Holding this site on the DUF1844 domain-containing protein from a Myxococcales bacterium is a problem of mixed chemistry. Its helices intersperse leucines and alanines with glutamines and charged residues, and a neighboring loop adds an aspartate and a proline. A binder must cover the greasy patches while accommodating polar groups that would otherwise sit in water.

Target sequence: MTDQSKTKKSEGSSIDFSGFVLSLAQSAAIDLGDAPHKDTGKVERDLPQAKQTIDILHLLRAKTQGNLDGDETRLLDGLLYQLQISFVEAQQLKK

Starting nanobody: QVQLQESGGGLVQPGGSLRLSCAASGTINPYSIMGWYRQAPGKERELVASILVSVLPNYAESVEGRFTISRDNVKNTLYLQMNSLKPEDTAMYYCRDSSSGSWGQGTQVTVSS

The predicted pose of the binder on its target:
Amino acid sequence: MTDQSKTKKSEGSSIDFSGFVLSLAQSAAIDLGDAPHKDTGKVERDLPQAKQTIDILHLLRAKTQGNLDGDETRLLDGLLYQLQISFVEAQQLKK
Amino acid sequence: QVQLQESGGGLVQPGGSLRLSCAASGTINPYSIMGWYRQAPGKERELVASILVSVLPNYAESVEGRFTISRDNVKNTLYLQMNSLKPEDTAMYYCRDSSSGSWGQGTQVTVSS
Repeated sequence: MTDQSKTKKSEGSSIDFSGFVLSLAQSAAIDLGDAPHKDTGKVERDLPQAKQTIDILHLLRAKTQGNLDGDETRLLDGLLYQLQISFVEAQQLKK
Repeated sequence: QVQLQESGGGLVQPGGSLRLSCAASGTINPYSIMGWYRQAPGKERELVASILVSVLPNYAESVEGRFTISRDNVKNTLYLQMNSLKPEDTAMYYCRDSSSGSWGQGTQVTVSS
């Protein structure tokens, strides 16, 4: 009796994890007012949306624990740390 | 605490180019968002370019295609290459580091004939 492996799925040239979290961090930065919007070139804060994106990054960190290489871990942790600081500062500017 | 020092401003004719530098003292968080802001007389300070992790720049509409932001983490320096300068670009230009909230003191760019 011969065992047969199931088909595997290749992700090929799709976006990698680091590129994915960078794109989310950029979206949060735009909503924090730290980067101009790509489509309008204007700065418009949306703190509820920024918080949601930061929470998504926290969720990714929790779900990927133990599965990231060193570079991916440093990137995700560094971005989360930076975005939390920026979020607190953006809240202060509204006062 | 990070201290930022801008340089490279000056007087230039329309269509000319300048390169601004922002040297940082102290440790810059490599994941910080850094940006260039400008303030023209009688106007509010505005963000013209930002960069995340040295790889993701964003630009204000008014400078898109003419300005290029870059960051050298080894030299701890942020740059703004300004090409095709217009009189409307006349302003004091400031560097900012989002992780520290620090601002530089500014460098004047004046575009006139």

Every structure and outcome here is computed, not measured, and may be mistaken. Numbering runs sequentially along each chain, with no antibody scheme. Mutations are always in the binder, and each round is compared with the baseline, the best design so far.

Q: G101Y replaces a CDR3 glycine that grazes target E89. Is the binder improved?

A: It appears not; predicted binding worsens. The tyrosine lies against E89, and binder Y31 reaches target R74, but binder R96 loses its salt bridge to target D34. That loss may outweigh the added surface.

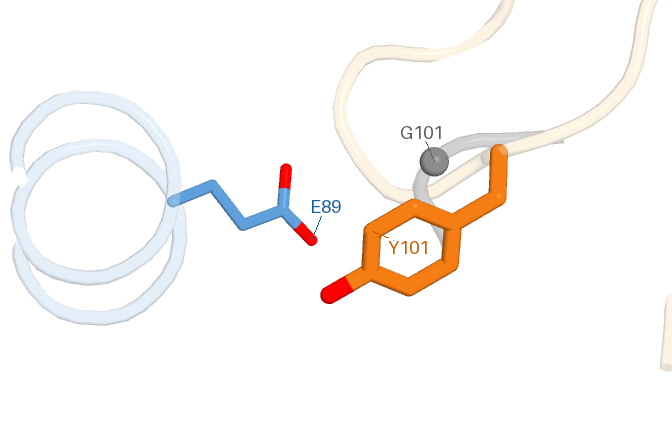
G101Y beside target E89, with the old side chain gray, the new one orange and target residues blue. Each close-up shows one of several predicted models, with close polar atoms joined by dashes; a bond that most other predictions lack is treated as absent in the text.

Q: Y31D changes a CDR1 tyrosine resting on target L75 and G78. Does it help, hurt or make no difference?

A: It hurts badly in the prediction, and no reliable binding arrangement emerges. Glycine leaves a flat spot on a helix that a ring can cover, a job for which a short, charged aspartate seems poorly suited.

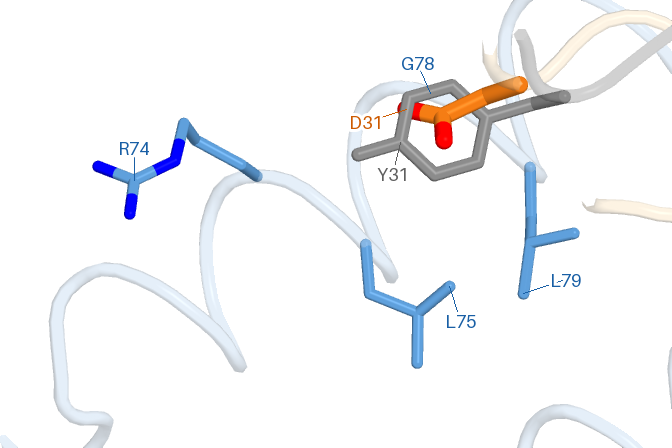
Y31D with target R74, L75, G78 and L79.

Q: Suppose the baseline acquires S98Y, at a CDR3 serine hydrogen-bonded to target Q82. Which way would binding move?

A: Sharply downward, most likely. The binder can no longer be placed with confidence, perhaps because the ring needs more room than this polar spot offers.

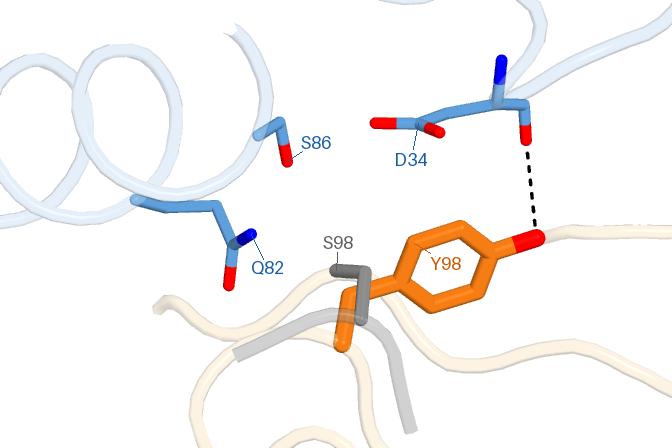
S98Y with target D34, Q82 and S86.

Q: V53T alters a CDR2 valine that leans on target L22. Does this improve the binder?

A: It appears so, by prediction, and V53T enters the baseline. Threonine only brushes target L22 and L79, but binder L52 now meets L79 and binder Y31 meets target R74. Trading a methyl for a hydroxyl may let these neighbors settle better.

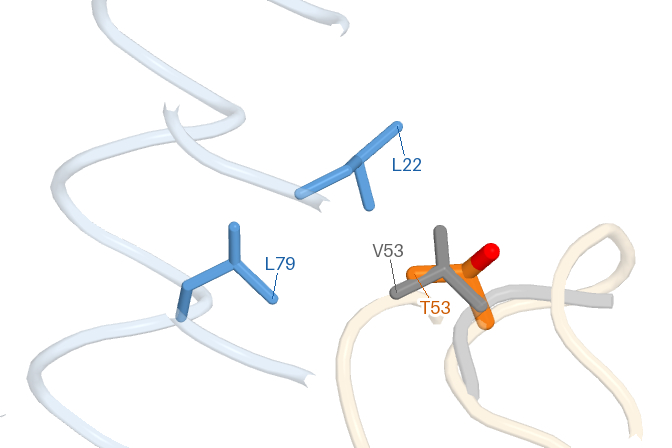
V53T with target L22 and L79.

Q: I33V shortens a CDR1 isoleucine touching target A29 and D34. How would you rate it?

A: It is predicted to hurt. Valine keeps D34 but misses A29, while binder L47 loses target D34 and binder L52 loses target L79. Removing a methyl group plausibly loosens the surrounding fit.

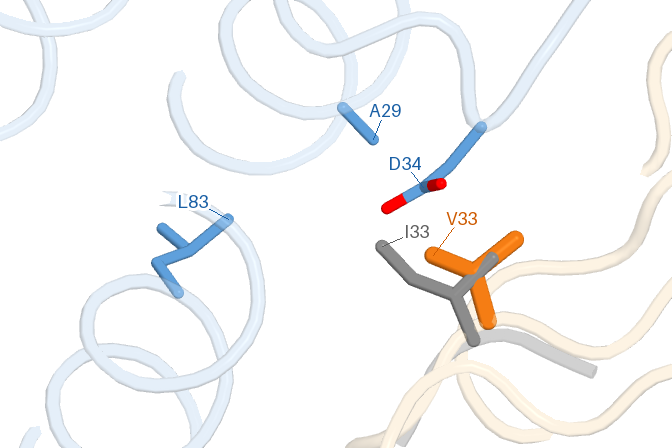
I33V with target A29, D34 and L83.

Q: If S98Y replaces the serine bonded to target Q82, this time alongside T53, where does binding go?

A: Far downward, most likely. The tyrosine contacts target D34 and hydrogen-bonds to its backbone, but binder L47, S50 and N58 lose their respective contacts with target D34, A35 and P36. The ring seems to pry the binder away from that loop.

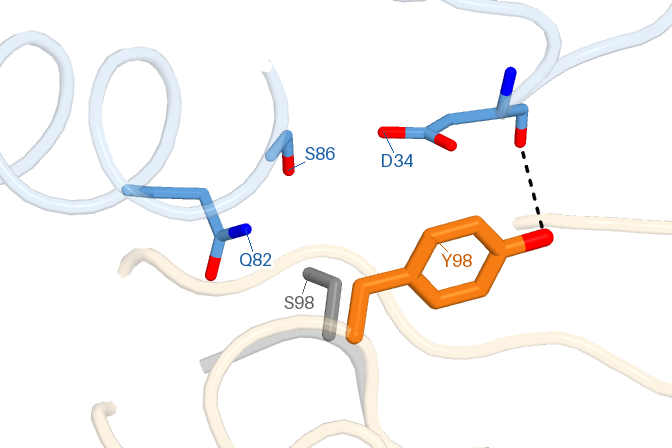
S98Y in the T53 background, with target D34, Q82 and S86.

Q: N29S/I33V/G101Y changes a CDR1 asparagine skimming target G78, Y81 and Q82, the isoleucine on target A29 and D34, and the glycine near target E89. Is the binder improved?

A: It appears so; predicted binding strengthens, and all three mutations join the baseline. S29 sits against target Q82, V33 against D34 and Y101 against E89, though binder L52 loses target L79. I33V and G101Y each fared worse singly, so context seems to matter. N29S is not tested alone and cannot be given the credit.

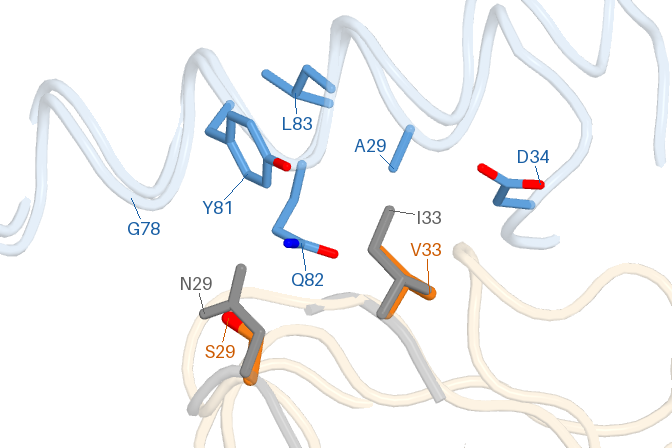
I33V and N29S with target A29, D34, G78, Y81, Q82 and L83.

Q: L56P replaces a CDR2 leucine lying across target L22 and Q26. Is it helpful, harmful or neutral?

A: Very harmful, in the prediction, with no dependable model of the complex. Proline has less nonpolar reach and constrains the backbone, and either could unseat CDR2.

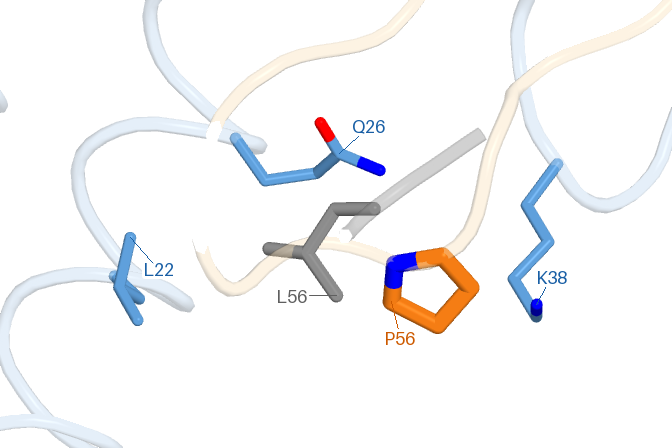
L56P laid onto the earlier pose, with target L22, Q26 and K38.

Q: Imagine Y31G, removing the tyrosine that now covers target R74, L75, G78 and L79. Which direction does binding take?

A: Steeply downward, most likely, and the binder's position becomes uncertain. Glycine adds no charge, so losing the ring probably accounts for much of the aspartate result too.

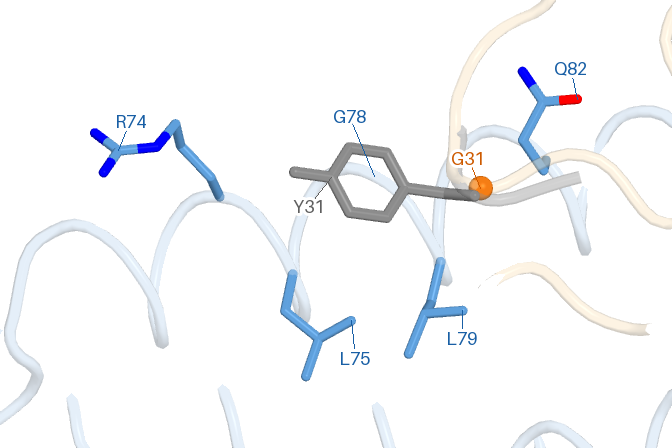
Y31G laid onto the earlier pose, with target R74, L75, G78, L79 and Q82.

Q: S50D changes a CDR2 serine nestled against target A35. Is this an improvement?

A: It appears not; predicted binding falls greatly, leaving no trustworthy pose. A larger side chain may not fit here, and a carboxylate near target D34 would add repulsion.

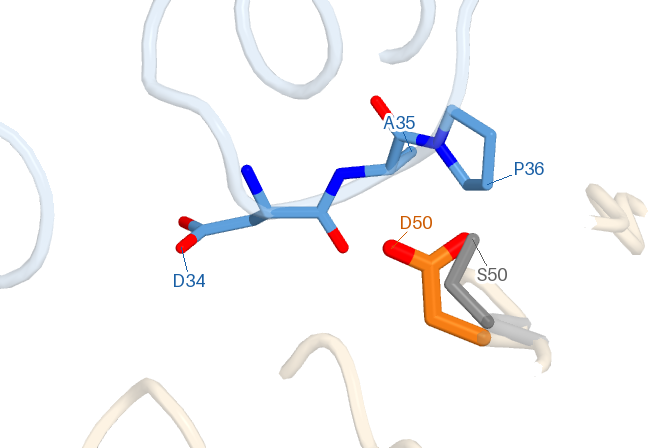
S50D laid onto the earlier pose, with target D34, A35 and P36.

Q: N58D alters a CDR2 asparagine that touches target A35 and P36 and hydrogen-bonds to Q26 and the P36 backbone. What is your rating?

A: It hurts greatly, as modelled. The binder shifts, leaving D58 loosely near target G78, Y81 and Q82. Binder L47 loses target D34, and binder E61 loses its backbone bond to target G41. Since the side chain's size hardly changes, negative charge beside the D34 loop is a plausible cause.

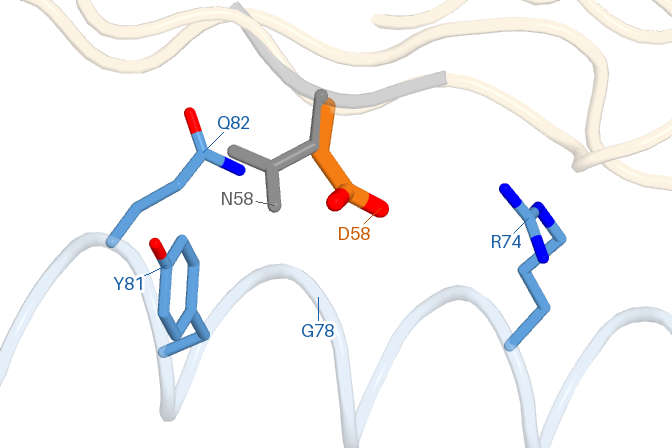
N58D with the old binder laid onto the new pose, showing target R74, G78, Y81 and Q82.

Q: Y31S/L52F/Y59M changes the tyrosine covering target R74, L75, G78 and L79, a CDR2 leucine on target L22, A25 and Q26, and a CDR2 tyrosine grazing target P36 and G41. Where would binding head?

A: Far downward, most likely, with no credible placement. Losing the Y31 ring could be enough, judging by earlier rounds, but the three effects cannot be separated.

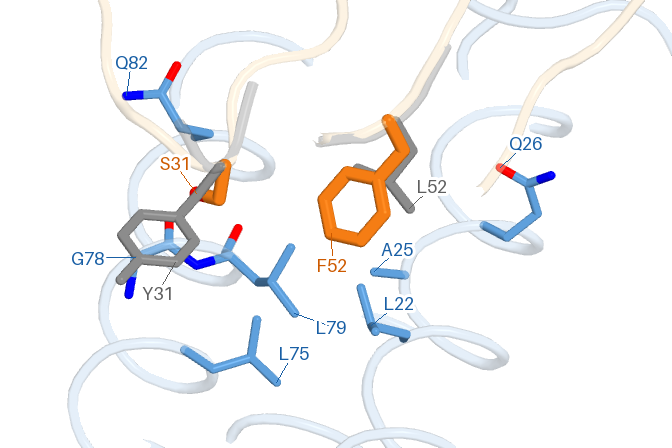
Y31S and L52F laid onto the earlier pose, with target L22, A25, Q26, L75, G78, L79 and Q82.

Q: S29T/L52Y/S98G changes the serine on target Q82, the leucine on target L22, A25 and Q26, and a serine now lightly touching target D34, Q82, I85, S86 and E89. Does the binder benefit?

A: It appears not; predicted binding is much worse, and the pose is different. Y52 contacts target A29, L79, Q82 and L83 and hydrogen-bonds to D34, T29 meets target P36, and G98 skims target L22, S23 and Q26. These contacts evidently do not compensate for the original fit, though no single mutation can be blamed.

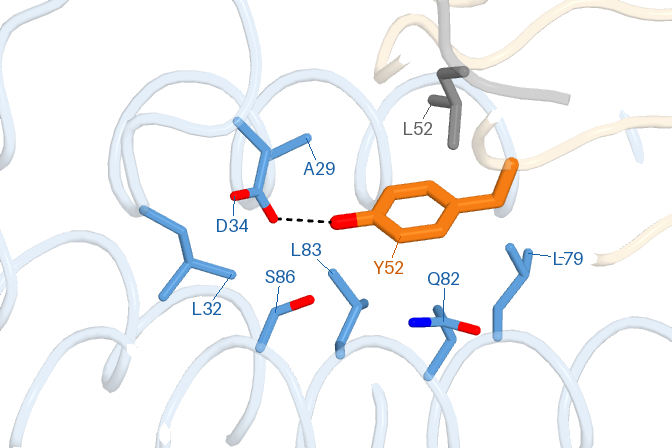
L52Y with target A29, L32, D34, L79, Q82, L83 and S86.

Q: V55K/L56Q/Y101W replaces a CDR2 valine brushing target L22, the leucine on target L22 and Q26, and the tyrosine on target E89. Does it help, hurt or neither?

A: It is predicted to hurt severely. In a different pose, K55 finds no lasting partner, Q56 grazes target Q82, and W101 lands on target I15, G19 and F20. Polar replacements may release the L22 patch while tryptophan favors another surface, but neither effect is isolated.

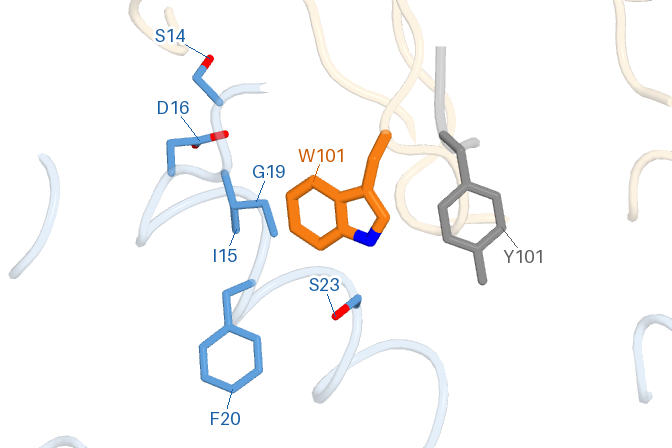
Y101W with the old binder laid onto the new pose, showing target S14, I15, D16, G19, F20 and S23.

Q: Suppose N58G removes the asparagine that contacts target A35 and P36 and bonds to Q26 and the P36 backbone. Which way does binding move?

A: Upward, most likely, and N58G joins the baseline. Glycine just brushes P36. Binder L47 loses target D34 and P36, and binder E61 loses its bond to target G41. In exchange, binder R96 forms a salt bridge with target D34, and the backbone of binder S98 bonds to target S86. The freed space may let CDR3 seat better, which also suggests that N58D suffers from more than lost hydrogen bonds.

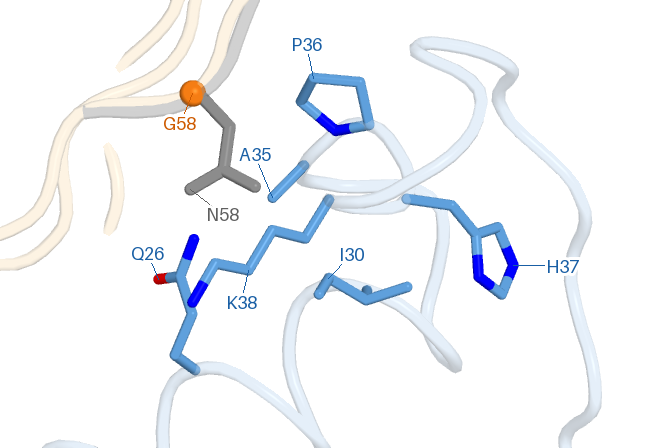
N58G with target Q26, I30, A35, P36, H37 and K38.

Q: S99L enlarges a CDR3 serine in light contact with target Q82, I85, S86 and E89. Is the binder improved?

A: It appears not; predicted binding weakens. Leucine settles on target I85, but binder R96 loses its salt bridge to target D34 and binder S98 loses its bonds to target S86. The hydrophobic contact seems to come at the cost of the loop's polar attachments.

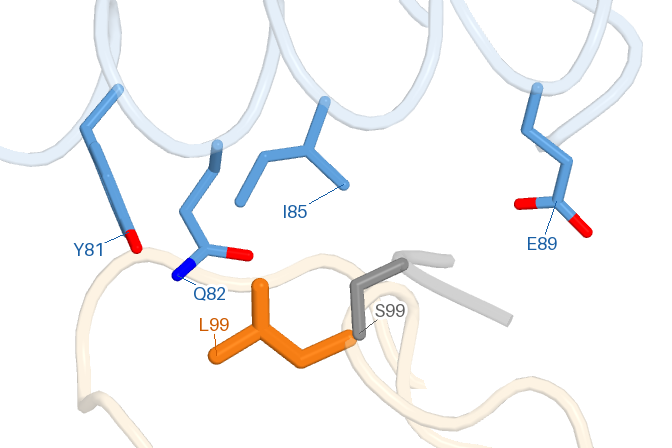
S99L with target Y81, Q82, I85 and E89.

Q: S98E replaces the serine now bonded to target S86 through both backbone and side chain. How does it rate?

A: It hurts greatly in the prediction, and no convincing complex forms. Like tyrosine, glutamate is probably too large here, and it brings negative charge close to target D34.

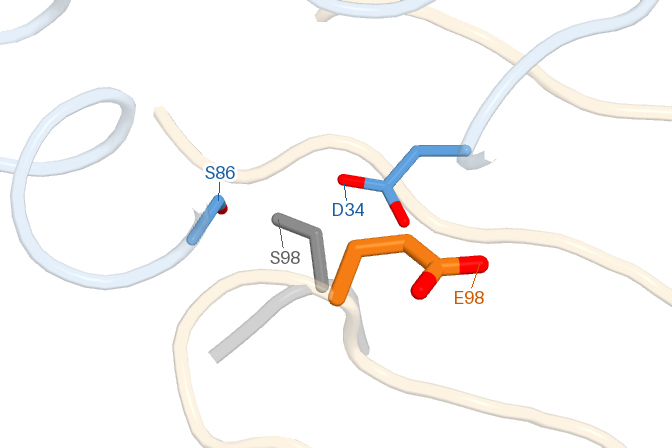
S98E laid onto the earlier pose, with target D34 and S86.

Q: Y31L/S50L/S100H changes the tyrosine over target R74, L75, G78 and L79, the serine against target A35, and a CDR3 serine with no regular target partner. In which direction would binding go?

A: Strongly downward, most likely, with the binder's placement unresolved. Leucine may be a poor substitute for a flat ring at 31 or too bulky at 50, but this round cannot apportion the loss.

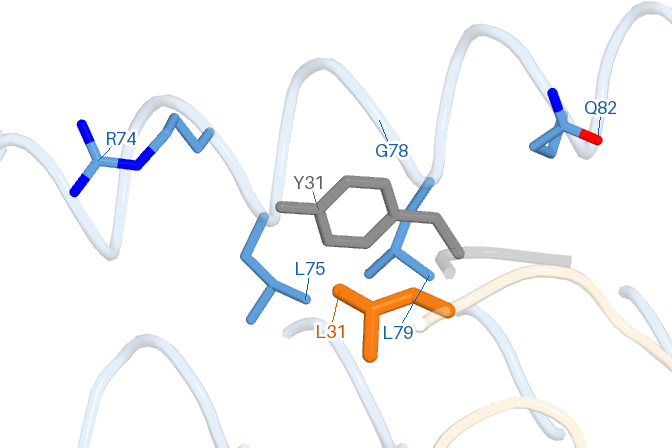
Y31L laid onto the earlier pose, with target R74, L75, G78, L79 and Q82.

Q: T53V restores valine in place of the threonine brushing target L22 and L79. Does that improve the binder?

A: It appears not; predicted binding worsens. Valine rests on L22, while binder R96 gains a salt bridge to target E89, binder S98 touches target D34, and binder S99 bonds to target Q82. These gains do not explain the decline, but threonine comes out ahead in both backgrounds tested.

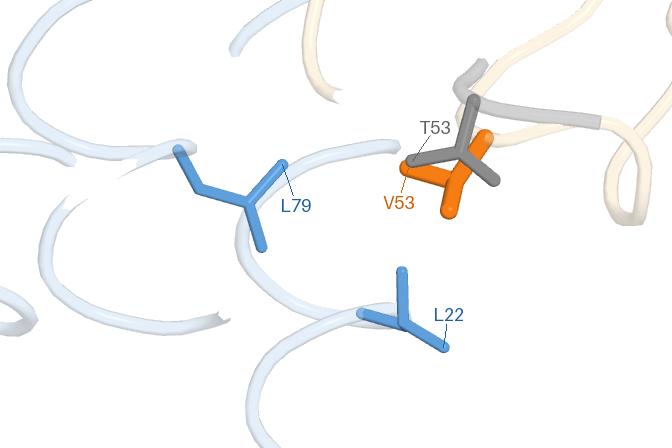
T53V with target L22 and L79.

The best design overall is the round 15 baseline, N29S/I33V/V53T/N58G/G101Y. It is predicted to bind far better than the start, through a confidently modelled interface.

Final sequence: QVQLQESGGGLVQPGGSLRLSCAASGTISPYSVMGWYRQAPGKERELVASILTSVLPGYAESVEGRFTISRDNVKNTLYLQMNSLKPEDTAMYYCRDSSSYSWGQGTQVTVSS

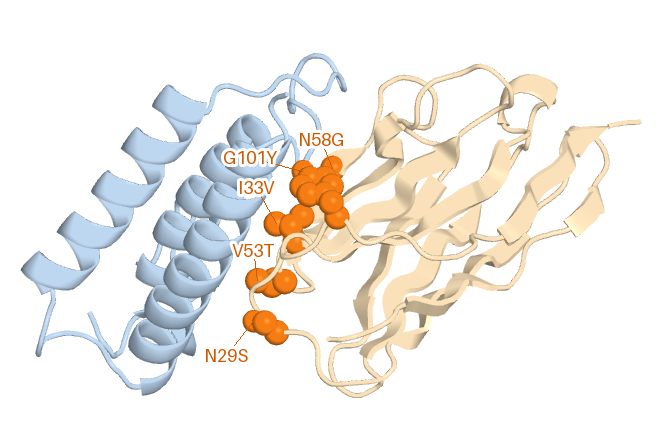
The whole final complex, with the target pale blue, the binder pale orange and side chains that differ from the start as orange spheres.

For this target, the predictions favor an aromatic ring at binder 31, covering target R74, L75, G78 and L79, and leucines at binder 52 and 56 over the target's L22 and Q26 patch, with threonine nearby at 53. In CDR3, they favor R96 paired with target D34 and a small S98 bonded to target S86. Facing the target's loop, they favor little bulk: serine at binder 50 and glycine at 58. Binder S29 on target Q82, V33 on D34, and Y101, which finally bonds to R45 and contacts E89 and L93, are supported only as a set.

The predictions disfavor acids at binder 50, 58 and 98, near the target's D34 loop, as well as bulk at 98 or 99, proline at 56 and loss of the ring at 31. A new contact tends to be a poor bargain when it displaces those already holding the interface.